The site on the chemoreceptor zinc-binding protein, a target from Pseudomonadota, posed a problem of mixed chemistry. Its largely helical surface set aromatic and aliphatic side chains among amides and charged groups, so a binder had to cover the greasy parts without stranding their polar neighbours. The binder was a nanobody, numbered here sequentially along its chain. All structures and binding effects were computed with a model, and none was measured.

Target sequence: MSAFFFQRINDHIQYLNRLQRALDKAEDFTCSTCHECKLGIWFDQEGKDEVTACGMDPQALAEPHTAFHDACFRALECRHAGDAAGERAAITEMYKHSNTLINLLMELDKAGQAKK

Starting nanobody: QVQLVESGGGLVQAGGSLRLSCAVSGRNLSTYTTGWFRQAPGKEREFVATIKRSDGSTLYADSVKGRFTISRDTAKNMVFLQMNSLKIEDTALYYCAVLVREYDEELGFPVYKLYWGQGTQVTVSS

Here is the predicted structure of the unmutated complex.
């Protein structure tokens, strides 16, 4: 289970890359909720127990993950309304939450290696 | 900015060995983590192994533990995957990847970026 944290980080980064490409090409993008992405599905099924076993509060991971997806919806809402400044602010928030999330995933990876 | 080139793939009989290489250029090897992934036709890309730049710690997928060894040569900016006791199920396109934290001029702070090589084919025959 912990052997795929690098894969979860990759899934997350690819989501950002797809969003950025769609925005650059003026194409439609559909934001997912935090329960619909691969990270969220893992978290809902078995990830809470794995995170707890590594000594981390599952809410510490869930909060930035939810905030990331919420900011995605805000970015598209601002873009639809023609609010370029609001769109940029929401995208900036997405990257800040992404950094927090990736740092936590790497901490989980370290904790998993220490147990082995 | 960061470029990765894999080599060392080929055709090998089951039970055989191969050594994959990943040459990393364009930046110092103080990148956060380097890893190997693989993808068989019609399947999702799956994790194989990682080695952390900072402390050299390694992590392996359960399917390759005891058979594969990831290593690095910091002087040559290279990462290796030694694959022993190869099985038909190991047939895939093997990619190296590098996770880095880079300053983004538009955002005004560092962000994580993941760079991929083009892949090298490994084919294991009976």
């Amino acid at each position: 289970m912990s052997a795929f944290f690098f894969q979860r980080i990759n899934d997350h980064i690819q989501y950002l890359n797809r969003l950025q490409r769609a925005l650059d090409k003026a194409e439609d993008f559909t934001c997912s909720t935090c329960h619909e992405c691969k990270l969220g599905i893992w978290f809902d099924q078995e990830g809470k127990d794995e995170v707890t076993a590594c000594g981390m509060d599952p809410q510490a991971l869930a909060e930035p993950h939810t905030a990331f997806h919420d900011a995605c919806f805000r970015a598209l809402e601002c873009r639809h309304a023609g609010d370029a400044a609001g769109e940029r602010a929401a995208i900036t928030e997405m990257y800040k939450h992404s950094n927090t999330l990736i740092n936590l995933l790497m901490e989980l990876d370290k904790a998993g290696q220490a147990k082995k | 900015q960061v470029q990765l080139v894999e080599s060392g793939g080929g055709l090998v009989q089951a039970g055989g060995s191969l050594r994959l290489s990943c040459a990393v250029s364009g930046r110092n090897l103080s990148t956060y983590t380097t890893g190997w992934f693989r993808q068989a036709p019609g399947k999702e890309r799956e994790f194989v192994a990682t080695i952390k730049r900072s402390d050299g710690s390694t992590l392996y997928a359960d399917s390759v533990k005891g058979r594969f060894t990831i290593s690095r040569d910091t002087a040559k900016n290279m990462v290796f995957l030694q694959m022993n006791s190869l099985k038909i199920e190991d047939t895939a396109l093997y990619y190296c990847a590098v996770l880095v934290r880079e300053y983004d001029e538009e955002l005004g702070f560092p962000v994580y970026k993941l760079y991929w090589g083009q892949g090298t084919q490994v084919t294991v025959s009976s």

In the starting model, binder residues T33, F37, F47, T50, L99 and L114 surrounded target F6, with L99 also reaching I9 and M106, and L114 reaching N10 and I13. Further CDR3 residues, from L107 to Y112, lay along the target helix running from T92 to M106. In CDR2, K52 sat close to the like charge of target K110. This design was the first incumbent, the running best from which each mutant was made.

With the incumbent as the baseline, T50F/K52V/V111M lowered predicted affinity. F50 and M111 packed against the same target residues as their predecessors, F6 and Y95. V52 removed the repulsion with target K110 but only grazed it. Elsewhere, binder L107 left target T92, and binder E44 approached the like-charged target D11. Any benefit from removing the lysine was apparently outweighed, though no single substitution could be blamed.

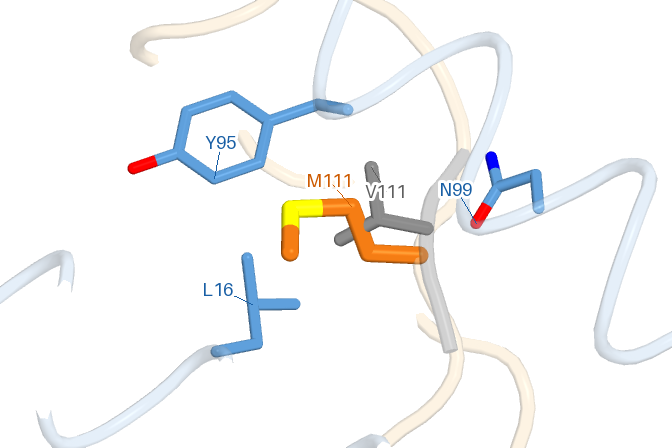
V111M beside target L16, Y95 and N99, with the old side chain in gray, the new one in orange and target residues in blue. Throughout, dashed lines are the polar contacts of just the one model drawn; the text goes by what most predictions agree on, which may be fewer bonds.

With Y32V/K52D/F109Q, affinity was expected to stay put. Reversing the charge at 52 turned the repulsion into a salt bridge with target K110, which binder D55 also engaged. However, V32 lost the tyrosine's packing on target M106. Q109 kept Y95 and hydrogen-bonded to the backbone of target T92, but gave up K96. The polar gains may have offset the lost packing.

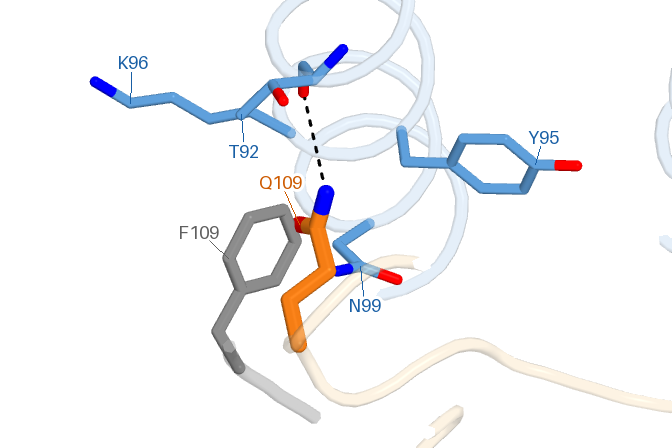
F109Q with target T92, Y95, K96 and N99.

Mutant F109Y/V111Q was predicted to be strongly affinity-lowering. The model could not place it reliably on the target, so its contacts were unknown. Both original residues had packed against target Y95, and both replacements brought polar groups to that patch. Polarity alone was an incomplete explanation, since the preceding mutant had accommodated glutamine at 109.

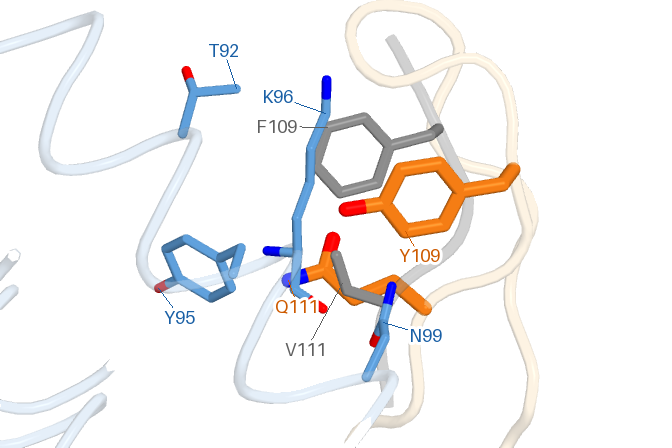
F109Y/V111Q laid onto the incumbent's pose, with target T92, Y95, K96 and N99.

When K52R/D104N/L114I was introduced, the modelled complex was tighter. R52 formed a salt bridge with target D109, hydrogen-bonded to its backbone and packed along K110. Arginine kept the positive charge, but its longer reach and broad guanidinium group plausibly let it find an acidic partner. I114 retained target N10 and I13 while losing F6, and position 104 had no lasting contact before or after. The arginine offered the most visible explanation, but was not tested alone. This mutant became the incumbent.

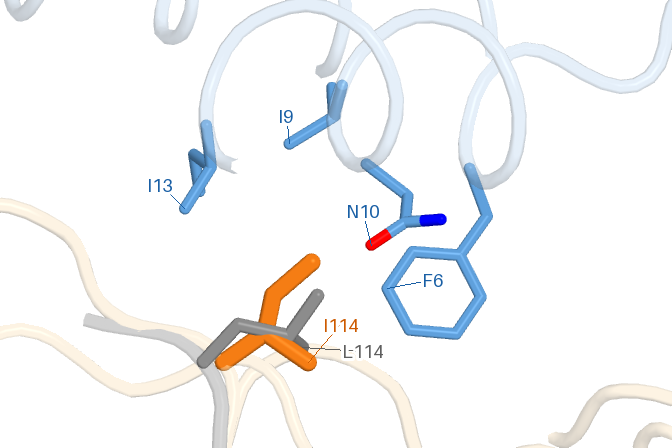
L114I with target F6, I9, N10 and I13.

Against that new baseline, Y32K/T33Q/L99N sharply lowered predicted affinity. K32 no longer held target M106, while Q33 still packed on F6. L99 had lain against the hydrophobic F6, I9 and M106, whereas N99 merely brushed I9, N10 and I13. An amide is a poor replacement for leucine in such surroundings, making it a likely contributor to the loss.

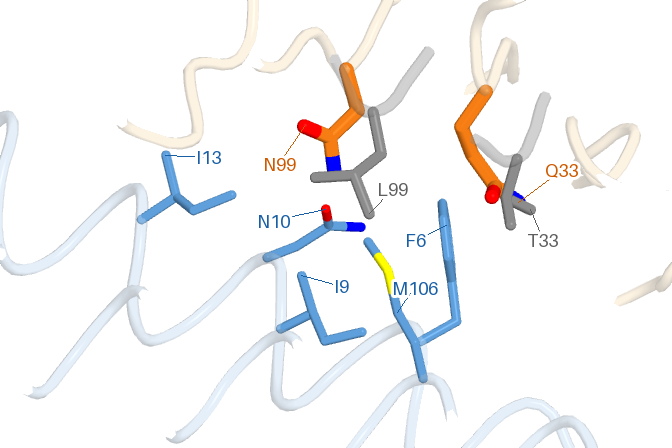
L99N and T33Q with target F6, I9, N10, I13 and M106.

For Y32K/P110D, affinity was predicted to remain about level. D110 kept the proline's hydrogen bond to target N99, as suited a bond made through the backbone. K32 again lost target M106, while the binder's framework picked up contacts with Q7 and N10. Tolerance of Y32K here pointed to T33Q or L99N as the trouble in the previous mutant.

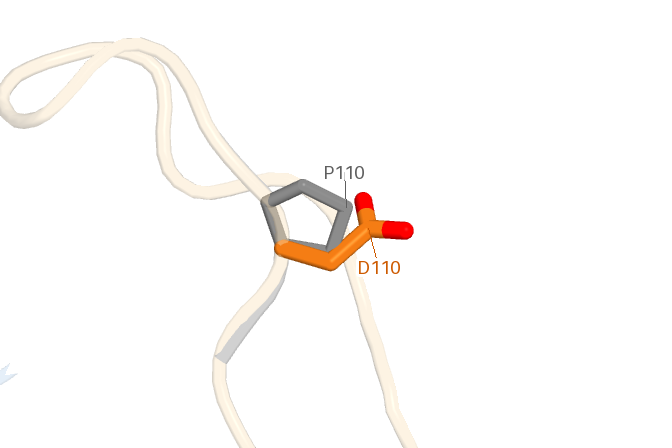
P110D, with no target residue close enough to be drawn.

Mutant Y32D/R52V/L99V was classed as affinity-preserving in the prediction. D32 made no stable contact, and V52 exchanged the salt bridge for packing on target D109 and Q113. V99 lost I9 but kept F6 and M106, suggesting that a smaller aliphatic residue could serve there. Binder F37 and F47 gained contacts, which may have compensated. The salt bridge at 52 thus looked dispensable, weakening it as the explanation for the earlier gain.

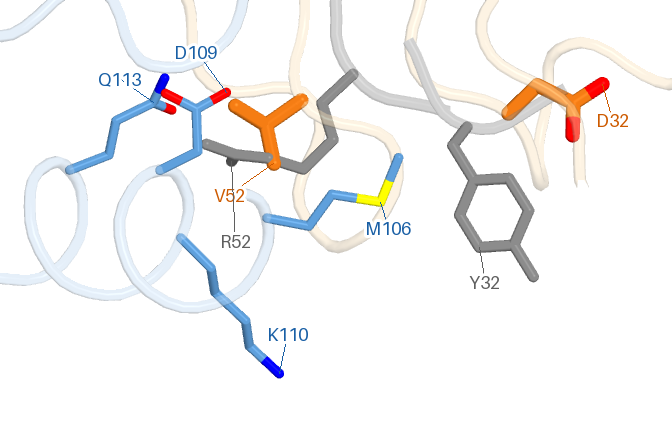
R52V and Y32D with target M106, D109, K110 and Q113.

Once L99V/V111T/Y112V was introduced, the predicted complex was much weaker, with no dependable binding arrangement. Y112 had stretched across target N99, I102, N103 and M106 and hydrogen-bonded to N103, a span that valine could hardly cover. V111T put a hydroxyl where valine had met target Y95. Because L99V had just been tolerated, suspicion fell on the other substitutions or on the combination.

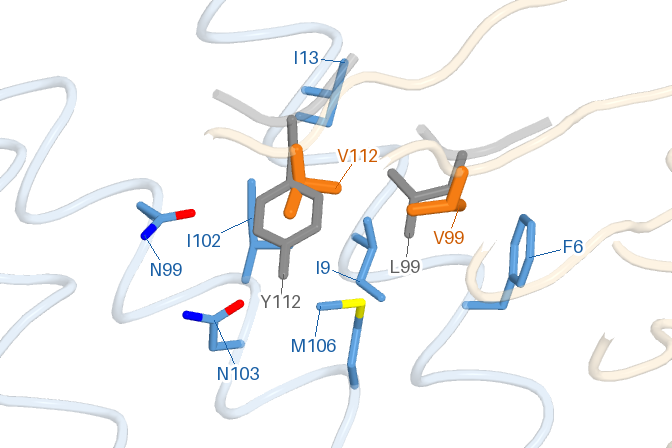
Y112V and L99V with target F6, I9, I13, N99, I102, N103 and M106.

Relative to the incumbent, S57R/L99M/F109Y greatly reduced computed affinity. Its position on the target was also uncertain. S57 had only skimmed target Q113, whereas L99 and F109 had each sat in a packed patch. This was another severe loss involving F109Y, hinting that an added hydroxyl fitted badly near target T92, Y95 and K96, although the accompanying substitutions could have been responsible.

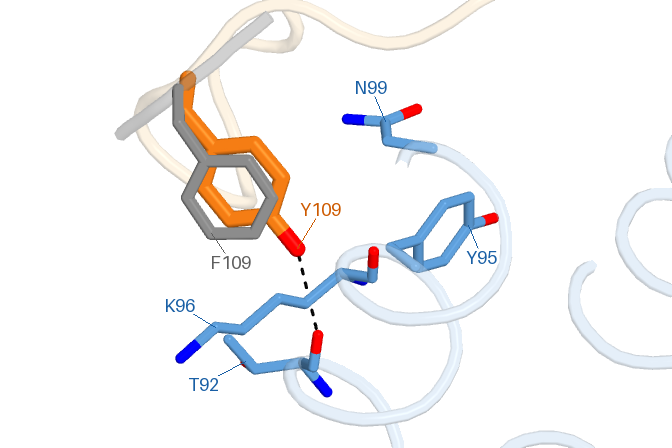
F109Y with target T92, Y95, K96 and N99.

With S57M/R101Y/F109L, affinity was expected to decrease. M57 gained packing on target Q113, and Y101, like the arginine, scarcely reached N99. L109 kept only K96, losing T92 and Y95, while binder L107 and Y32 lost T92 and M106 respectively. Phenylalanine and glutamine at 109 had both reached target Y95, so losing that contact may have mattered more than keeping the position hydrophobic.

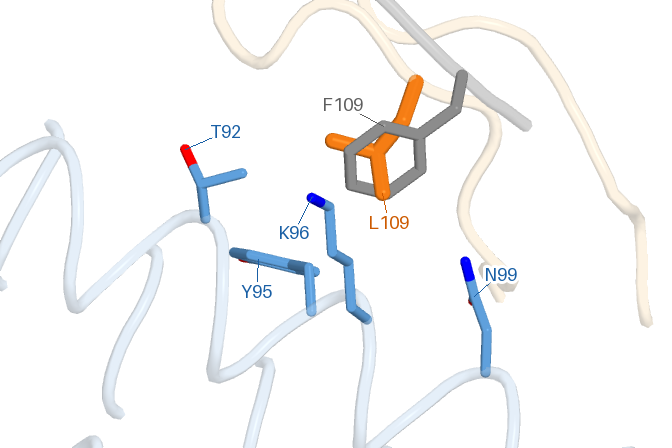
F109L with target T92, Y95, K96 and N99.

The prediction marked R101G/I114F as heavily affinity-lowering. F114 added target F6 and I9 to the isoleucine's N10 and I13, and G101 gave up only a glancing contact. However, binder Y32 lost target M106, and Y112 lost its packing on N99. The larger ring may have displaced its neighbours, or glycine may have loosened CDR3.

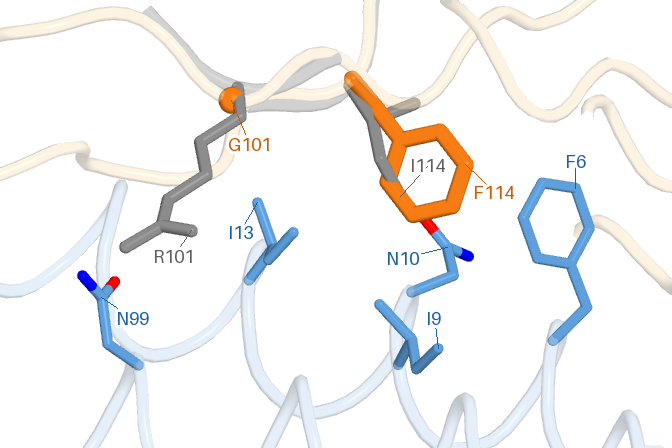
I114F and R101G with target F6, I9, N10, I13 and N99.

When G35D/L59R/L99Y was introduced, the modelled complex was far weaker. R59 traded the leucine's packing on target F4 and K116 for a salt bridge to D109 and hydrogen bonds to the backbone of S2 and G112. Y99 added target I13. D35, however, pressed a carboxylate against target F6 where glycine had left room, and binder F37 lost that ring. Burying a charge and crowding this hydrophobic patch probably cost more than the new bonds returned.

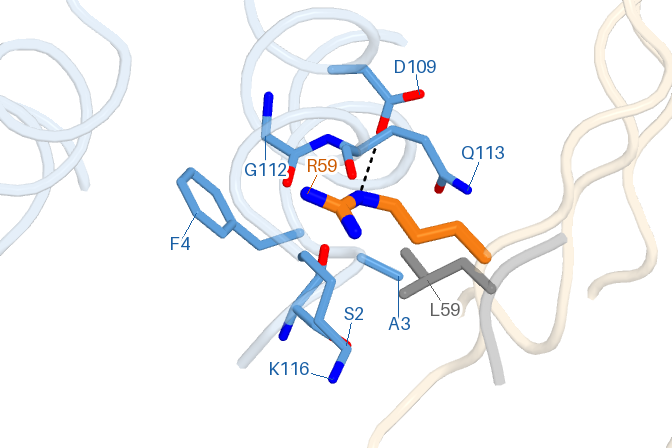
L59R with target S2, A3, F4, D109, G112, Q113 and K116.

Taking the incumbent as the baseline, T31I/R101L/E102F raised predicted affinity. None of the new side chains held a steady contact, and of the old ones only R101 had even brushed the target, at N99. Elsewhere, binder T50 and L99 left target F6 as A97 met it, T50 hydrogen-bonded to the backbone of target M1, and L59 reached S2. An indirect effect on loop shape was possible, but the contacts did not explain the gain. This mutant took over as incumbent.

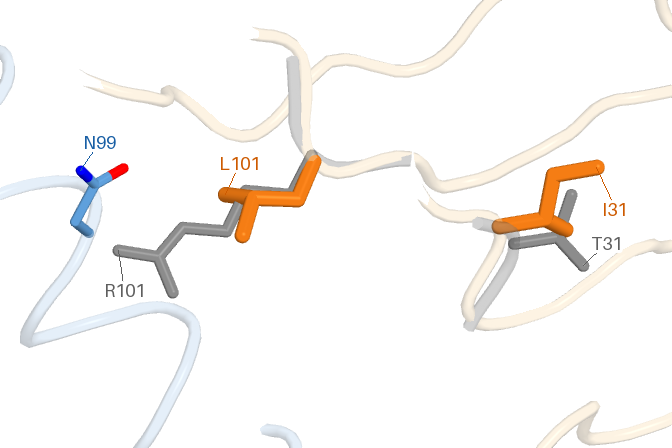
R101L and T31I with target N99.

With S30I/Y112I, affinity was expected to increase. Position 30 stayed clear of the target. I112 gave up the tyrosine's contacts with target N103 and M106, but kept packing on N99 and I102 and added a backbone hydrogen bond to N99. A compact residue may have let the loop settle against the helix. The similarly branched valine had appeared in a severe loss, however, so any such benefit depended on exact size or context. Both substitutions were carried into the new incumbent.

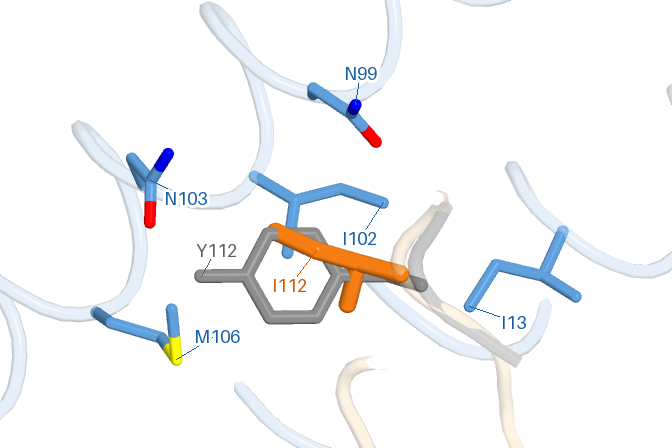
Y112I with target I13, N99, I102, N103 and M106.

Mutant T33I/I114V was rated affinity-preserving by the model. I33 kept target F6 and added M1. By this stage I114 touched target F6, I9, N10 and I13, and V114 kept all but I9. Binder L99 took up I9 while releasing M1, so neighbouring aliphatic residues seemed to cover for one another. The incumbent stayed.

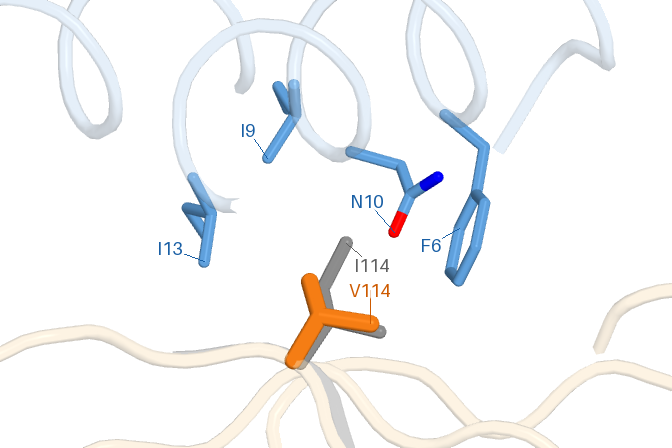
I114V with target F6, I9, N10 and I13.

On introduction of Y32K/L99Q/F109W, the predicted complex was much weaker and could not be positioned with confidence. Y32K had been tolerated earlier. L99Q placed an amide where leucine had packed on target M1 and M106, echoing L99N, and F109W enlarged the ring beside target Y95, echoing F109Y. Either could have caused the loss.

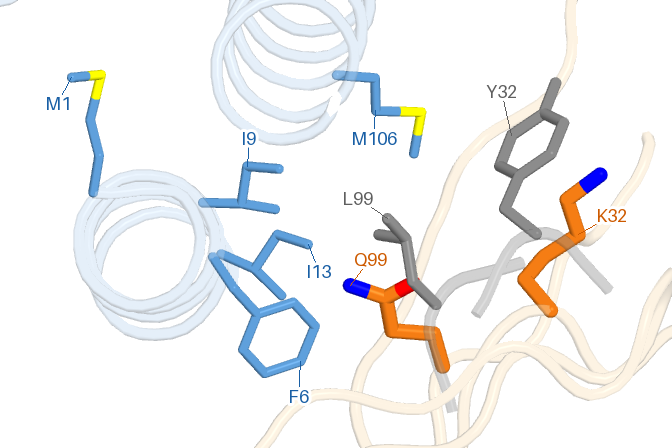
L99Q and Y32K with target M1, F6, I9, I13 and M106.

The best design overall was therefore S30I/T31I/K52R/R101L/E102F/D104N/Y112I/L114I. It had a confidently modelled interface and was predicted to bind far better than the start.

Final nanobody: QVQLVESGGGLVQAGGSLRLSCAVSGRNLIIYTTGWFRQAPGKEREFVATIRRSDGSTLYADSVKGRFTISRDTAKNMVFLQMNSLKIEDTALYYCAVLVLFYNEELGFPVIKIYWGQGTQVTVSS

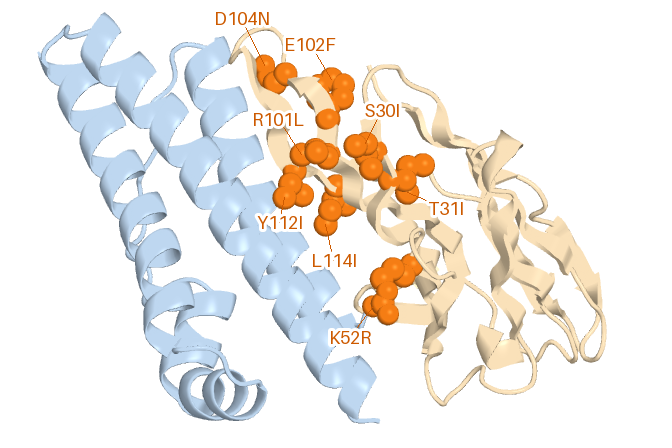
The whole final complex, with the target in pale blue, the binder in pale orange and side chains that differ from the start as orange spheres.

Overall, the predictions favored snug, mostly nonpolar coverage of the target's F6 patch and its Y95 to I102 stretch. Around F6, binder T33, F37, A97, I114 and W116 carried the final interface, with L99 nearby on target M1 and M106. Leucine or valine suited 99, and isoleucine or valine suited 114. Along the other helix, the preference was for F109 and V111 against target Y95, I112 against N99 and I102, and backbone hydrogen bonds from 110 and 112 to N99. Positions 32, 52 and 110 accepted quite different side chains, and R52 was not among the final contacts.

The predictions disfavored mutants with amides at 99, polar residues at 111, aromatics at 99 or 114, larger rings at 109, or aspartate at 35, although each was tested only alongside other substitutions. Extra contacts and salt bridges did not reliably improve predicted affinity, while hydrophobic residues at the noncontacting positions 30, 31, 101 and 102 accompanied gains for reasons that remained unclear.